# Mutational analysis of a minibinder against a DUF309 domain-containing protein

The target was a bacterial DUF309 domain-containing protein.

Target sequence: MASLHKKAPYNACDYRCERRLYQFDAHNFLKRYWEDEFLQERFGEQLEELSWYHTLVSVKLGRALSGLADGDEFGLEDATNSAQVALHAVVTCQEALTQILDKSPDEFDEIIPLLISAKKIEDGIQQTFQI

Starting binder sequence: NPLPEVYDVNVFPSDNPDVEVTIVEADAPDRVTVSLKARNRDITFVVTVRDDKRNTLAEKTVTVPANTDPVAVVFDVGDADEAFVMVKRVRRSQ

Co-folded model of the target and the binder:
Amino acid sequence: MASLHKKAPYNACDYRCERRLYQFDAHNFLKRYWEDEFLQERFGEQLEELSWYHTLVSVKLGRALSGLADGDEFGLEDATNSAQVALHAVVTCQEALTQILDKSPDEFDEIIPLLISAKKIEDGIQQTFQI
Amino acid sequence: NPLPEVYDVNVFPSDNPDVEVTIVEADAPDRVTVSLKARNRDITFVVTVRDDKRNTLAEKTVTVPANTDPVAVVFDVGDADEAFVMVKRVRRSQ
């Protein structure tokens, strides 16, 4: 049974630890390509959006999870507001990554893993905060 | 009162051989300091500090000569409680 799910490592790495992996991997993608002038000419807008929103996902989801753990009325309101910002950010990341993938489907090995990670985070936010 | 939370949106690798960027922690509620070093050639940096709504709180362009001590650049962030620092290099045009 366990062999069907590879020690359930994906099942064990929920969206909360995926947040940190996503930030690291998205940041490395940006660092690798940011100063490539040919890619900036083709995808500068998408890279700029990704540079902002990939960080915002991590920051605002972290704040949301902390506020949820606090549990008082102020913490729960702040957690919901932060989660909405994180959700918008991770959706915007997916849009930017999808635009790159659509125009250059075979050029970047990193894009599909990033999209999978971002979708896991999006689903986790929606389920946890019911937004 | 409380110091701002400072986040690095910098796209330079931390091990970049030409560049060293360090965000110096906030030591005052209205201030962020960024330390910039250029190792092999003169570099003109554009440093932008934004709040969490992507409004620009401050922006400075600084040319740092190669092989000098790091240059500290100070930004007024007002009463923002979160500051996002982006460091870019001005690309050379031919």

All structures and binding effects were computed rather than measured, and may be mistaken.

## 1. N10Q and V11G

It seemed that N10Q and V11G, when placed together in the starting design, were favorable to predicted binding. In this binder loop, Asn10 had made a backbone hydrogen bond to target His27, whereas Gln10 lay against target Trp34. Gly11 gave up the valine's contacts with target Leu30 and Trp34. Elsewhere, binder Met86 reached target Glu48, and binder Arg91 formed salt bridges with target Glu35 and Glu37. A more flexible loop may have let the binder settle better. Both mutations were carried forward as the running best.

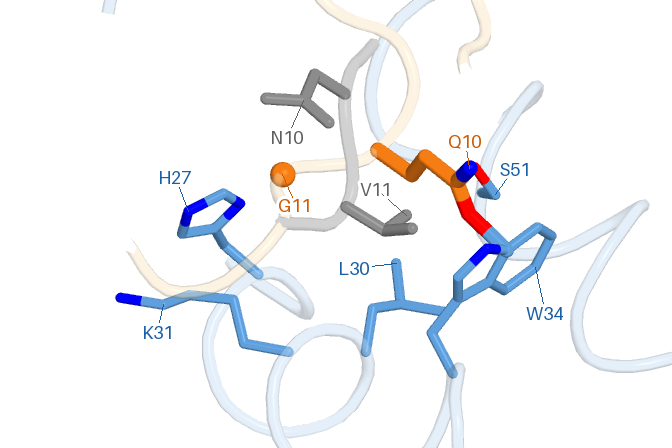
V11G and N10Q near target His27, Leu30 and Trp34, with old side chains in gray, new ones in orange and target residues in blue. Only one of the repeated predictions is pictured each time, with dashes for its possible hydrogen bonds; the discussion ignores those that don't recur across predictions.

## 2. R54V and F84V

Engineered into the running best, R54V and F84V greatly loosened predicted binding. Phe84, on binder strand 7, had covered a largely nonpolar helical patch of target Trp52, Thr55, Leu56 and Val59, of which Val84 reached only Trp52. Loop residue Val54 touched target Trp52 and Tyr53 but lacked the arginine's salt bridge to target Glu49. Uncovering the patch was a plausible cause, and the pair was dropped.

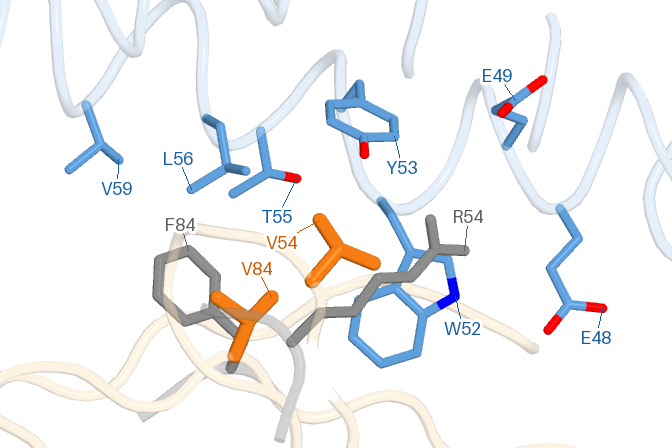
R54V and F84V beside target Glu49, Trp52, Thr55, Leu56 and Val59.

## 3. G11Q and F84W

G11Q and F84W, when compared with the running best, produced looser modelled binding. Binder Trp84 covered the same patch as phenylalanine, and Gln11 added hydrogen bonds to target His27 and Ser51. However, binder Gln10, Arg54 and Arg89 lost their packing against target Trp34, Trp52 and Glu35, respectively. The added bulk may have displaced these side chains. Neither mutation was kept.

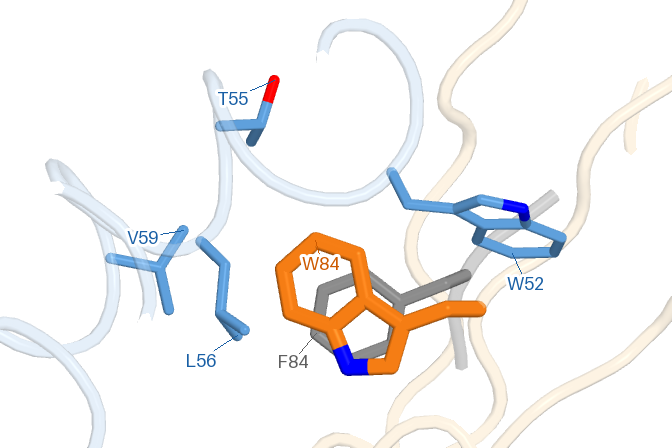
F84W with target Trp52, Thr55, Leu56 and Val59.

## 4. Y7K and F84D

Y7K and F84D within the binding region strongly disfavored predicted binding and were discarded. No reliable arrangement of the complex emerged. Binder Tyr7, on strand 1, had rested on target Val59, which binder Phe84 also contacted. Replacing both rings with charged groups probably made this surface costly to bury, since charges give up favorable hydration on entering a nonpolar interface.

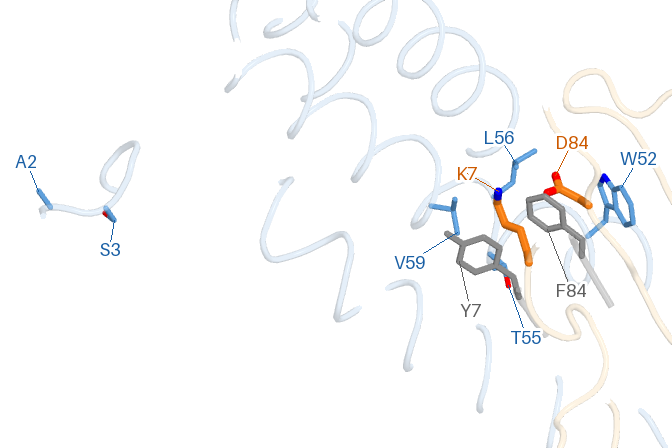
F84D and Y7K near target Trp52, Thr55, Leu56 and Val59.

## 5. R54F and E82A

Per the model, R54F and E82A probably impaired recognition of the target severely. The binder could not be placed with confidence. Alanine on strand 7 could not reproduce the salt bridges from binder Glu82 to target Lys60 and Arg63, nor could phenylalanine replace that from binder Arg54 to target Glu49. Lost charge pairing may have contributed, and the running best stood.

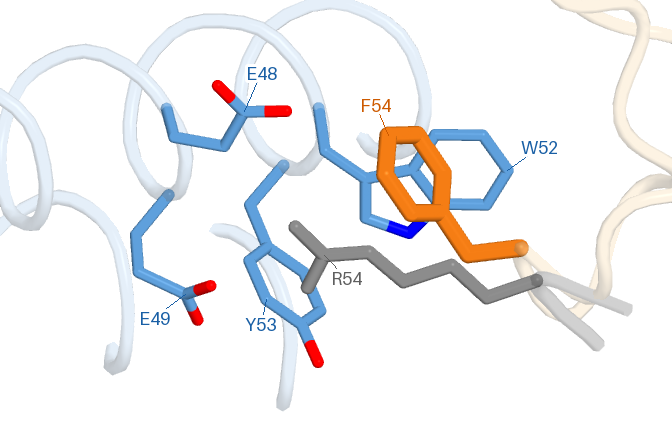
R54F laid onto the earlier design's pose, with target Glu49, Trp52 and Tyr53.

## 6. Q10K and E82Q

The Q10K and E82Q variant was predicted to bind less strongly than the running best. Binder Lys10 still lay against target Trp34. Binder Gln82 hydrogen-bonded to target Lys60 but formed no salt bridge with it or with Arg63. Because glutamine is close to glutamate in shape, the result suggested that negative charge mattered here, although the new lysine could also have contributed. The variant was not retained.

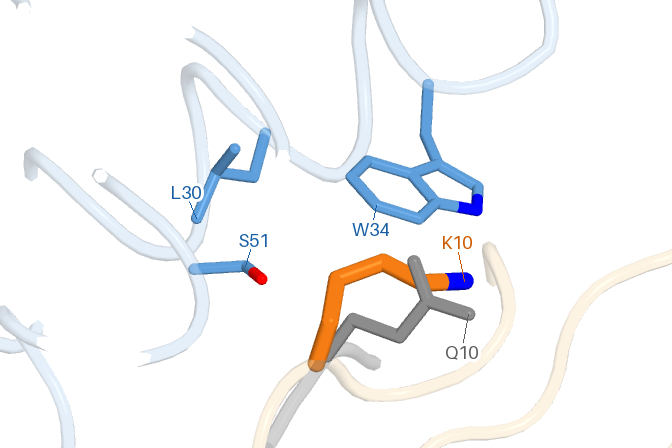
Q10K with target Leu30, Trp34 and Ser51.

## 7. Y7K and F84L

It seemed that Y7K and F84L, when placed in the running best, were highly unfavorable to predicted binding. Binder Lys7 made no lasting contact, while Leu84 touched target Trp52, Tyr53 and Leu56 but missed Thr55 and Val59. Both aromatic contacts with Val59 were thus gone, and the binder shifted. New contacts from binder Gly11 and Pro13 to target Trp34 apparently did not compensate, and the pair was set aside.

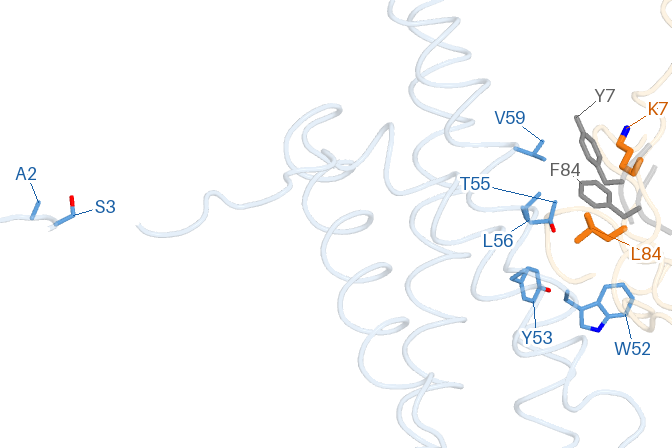
F84L and Y7K with target Trp52, Tyr53, Leu56 and Val59.

## 8. Y7H and V87F

Engineered into the running best, Y7H and V87F loosened modelled binding and were not adopted. Binder His7 still rested on target Val59, though with a smaller, more polar ring. On strand 7, Val87 had only grazed target Trp34, and Phe87 found no stable partner. Binder Met86 lost target Glu48, while binder Asp15 gained a salt bridge to target Lys31. These modest changes did not clearly explain the decline.

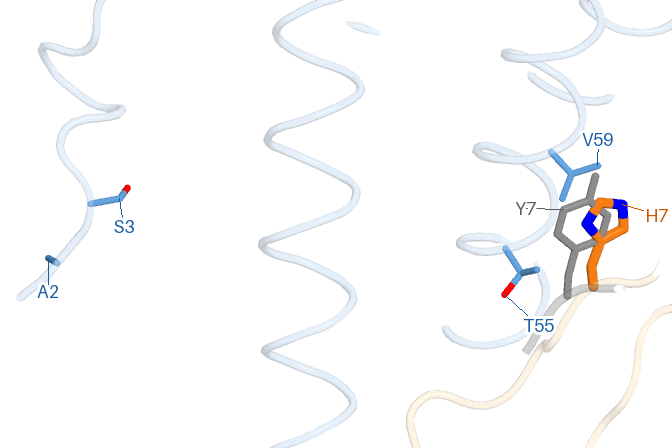
Y7H near target Thr55 and Val59.

## 9. V6A and V9F

V6A and V9F, when compared with the running best, produced looser predicted binding. Binder position 6, on strand 1, had no persistent target contact in either form. Loop residue Val9 had packed against target Ser51 and made a backbone hydrogen bond to it. Phe9 instead lay on target Trp52 and Thr55, with its backbone bonded to target His27. The larger ring may have pushed the loop out of place. Both valines were retained.

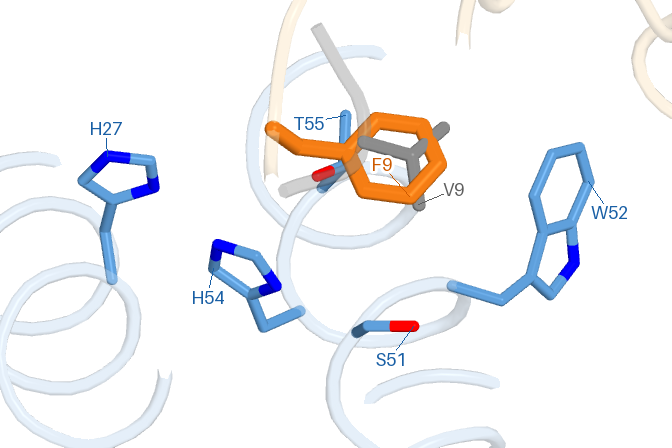
V9F with target His27, Ser51, Trp52 and Thr55.

## 10. D52E and M86N

D52E and M86N within the binding region disfavored binding in the model. Binder loop residue Asp52 had formed a salt bridge with target Lys60, which the longer Glu52 merely brushed despite carrying the same charge. On strand 7, the shorter, polar Asn86 largely lost the methionine's packing against target Trp34 and Glu48. Either loss could have explained the result, and neither mutation was carried forward.

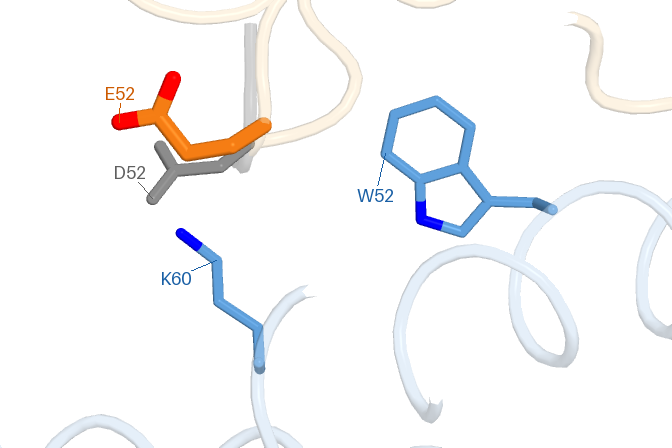
D52E with target Trp52 and Lys60.

## 11. G11R and F84W

Per the model, G11R and F84W probably impaired recognition of the target. Binder Arg11 found no lasting partner, while Trp84 again covered the target patch from Trp52 to Val59. The binder shifted, gaining polar contacts with target Arg63 but losing those of Arg89 (packing) and Arg91 (a backbone hydrogen bond) with target Glu35. As in design 3, Gly11 was replaced too, so tryptophan alone could not be blamed. The running best was unchanged.

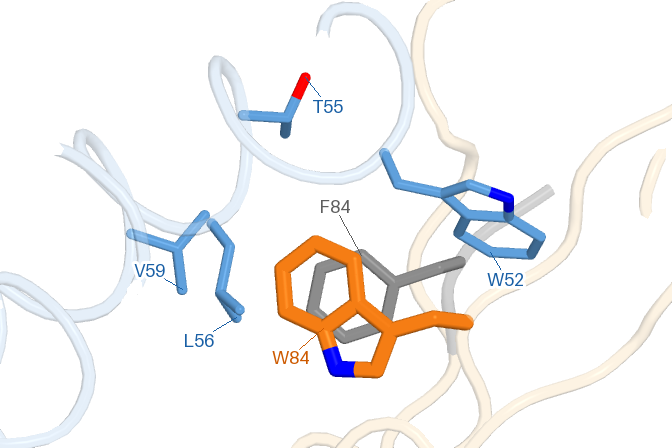
F84W beside target Trp52, Thr55, Leu56 and Val59.

## 12. E5A and D51H

The E5A and D51H variant was predicted to bind far less strongly than the running best and was discarded. It yielded no dependable model of the complex. Binder Glu5, on strand 1, had made no consistent target contact, and loop residue Asp51 had only skimmed target Trp52, so direct contacts did not explain the outcome. Asp51 may have shaped the loop that presented binder Asp52 to the target.

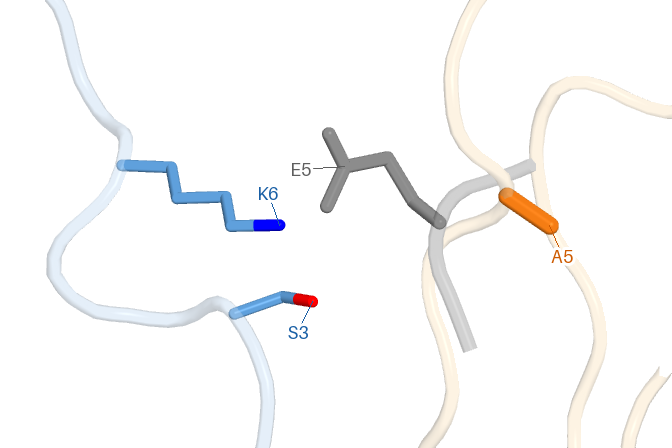
E5A laid onto the earlier design's pose, with target Ser3 and Lys6.

## 13. P13E and F84L

It seemed that P13E and F84L, when placed in the running best, were unfavorable to predicted binding. Binder loop residue Pro13 had packed against target Lys31, but Glu13 did not engage it despite the opposite charge. Leu84 kept target Trp52 and Leu56 but lost Thr55 and Val59, and the binder moved. As in design 7, leucine appeared unable to span the patch. The pair was not kept.

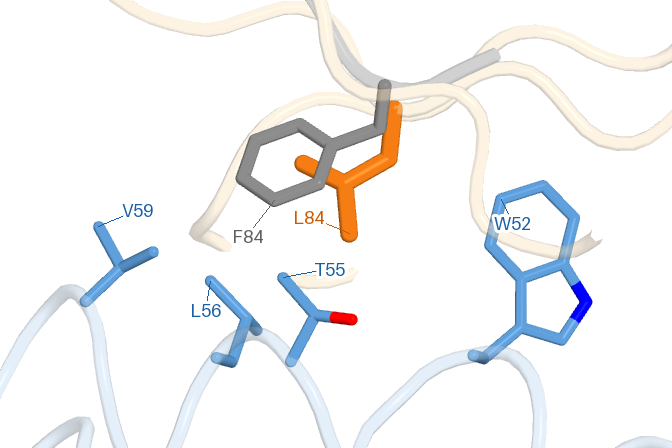
F84L with target Trp52, Thr55, Leu56 and Val59.

## 14. P13Q and E82W

Engineered into the running best, P13Q and E82W greatly loosened computed binding and were dropped. Binder Gln13 exchanged the proline's packing against target Lys31 for a backbone hydrogen bond. Binder Trp82 lay against target Val59 and Arg63, but the salt bridges to Lys60 and Arg63 disappeared. Together with designs 5 and 6, this suggested that these basic residues preferred an acidic partner.

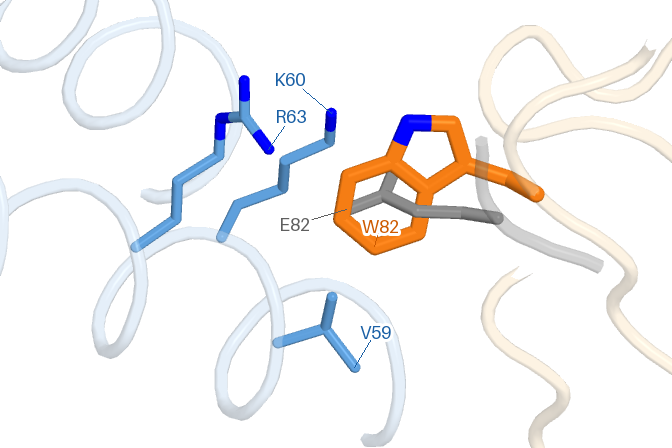
E82W with target Val59, Lys60 and Arg63.

## 15. F12G and R54P

F12G and R54P, when compared with the running best, produced roughly equivalent predicted binding. Binder Gly12 lost the phenylalanine's loop contacts with target Trp34 and Glu35. Binder Pro54 only grazed target Tyr53 and made no salt bridge to Glu49. Meanwhile, binder Thr48 and Met86 came to rest on target Trp52, perhaps offsetting the losses. The Arg54 salt bridge therefore appeared dispensable, but without a clear gain the running best stood.

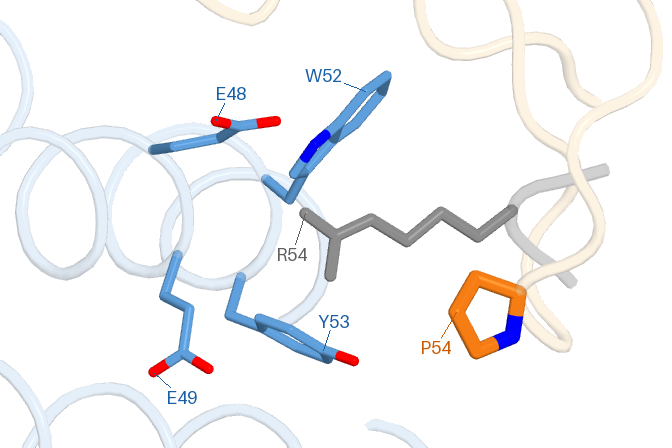
R54P with target Glu49, Trp52 and Tyr53.

## 16. V6Y and M86S

V6Y and M86S within the binder disfavored predicted binding. Tyr6, like the valine before it, made no sustained target contact. The small, polar Ser86 no longer reached target Trp34 or Glu48, and binder Arg89 lost its packing against target Glu35. The parallel with design 10 suggested that position 86 needed a long, nonpolar side chain. Neither mutation was adopted.

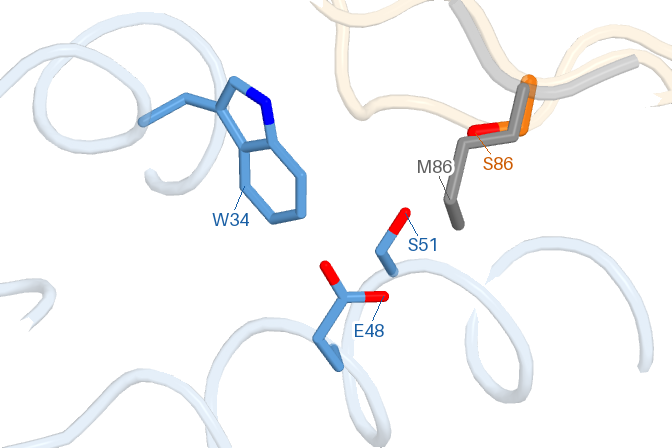
M86S with target Trp34, Glu48 and Ser51.

## 17. R54M and R91F

Per the model, R54M and R91F probably enhanced recognition of the target. Binder Met54 gave up the salt bridge to target Glu49 but packed against target Trp52, Tyr53 and Leu56, a surface suited to a flexible, nonpolar chain. In another binder loop, Phe91 packed against target Glu35 and Glu37 in place of the arginine's salt bridges. Binder Thr48 and Met86 also reached target Trp52, and binder Lys88 hydrogen-bonded to target Gln40. Broader packing may have outweighed the lost charge pairs, though neither mutation was tested alone. Both were carried forward.

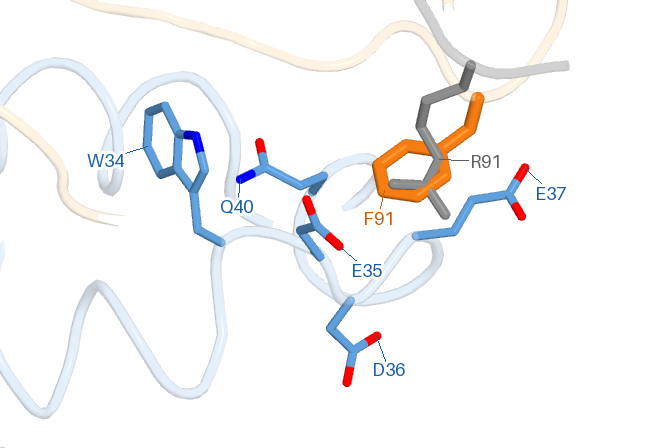
R91F with target Trp34, Glu35, Glu37 and Gln40.

## What the predictions favored

Design 17, carrying N10Q, V11G, R54M and R91F, was the best overall, with a confidently modelled interface and far better predicted binding than the starting design.

Final binder sequence: NPLPEVYDVQGFPSDNPDVEVTIVEADAPDRVTVSLKARNRDITFVVTVRDDKMNTLAEKTVTVPANTDPVAVVFDVGDADEAFVMVKRVFRSQ

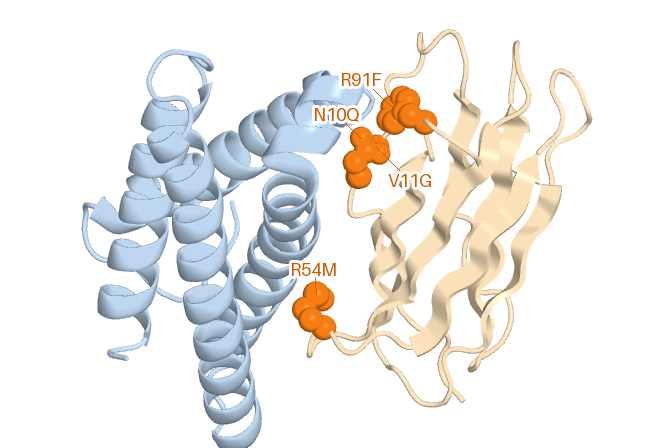
The final complex, with the target in pale blue, the binder in pale orange and side chains differing from the start as orange spheres.

Because mutations came in pairs, preferences at single positions remained inferences. The predictions favored nonpolar coverage of target Trp52, Tyr53, Thr55, Leu56 and Val59, supplied by binder Phe84, Tyr7, a compact Val9 and a flexible Met54. They also favored acidic side chains facing the target's basic residues: binder Glu82 against Lys60 and Arg63, and the short binder Asp52 against Lys60.

Around target Trp34, the favored arrangement combined binder Gln10, a minimal Gly11 and the long Met86, with binder Pro13 against target Lys31. In the final model, binder Lys88, Arg89 and Arg92 paired with target Glu48, Glu35 and Glu37, respectively, although these binder positions were never varied. Phe91 added packing beside them.

The predictions argued against replacing Phe84, especially with valine or aspartate, and against lysine at binder position 7, bulk at 9 or 11, a neutral residue at 82 and short polar residues at 86. They also advised caution in changing Glu5 and Asp51 together, despite how little either touched the target.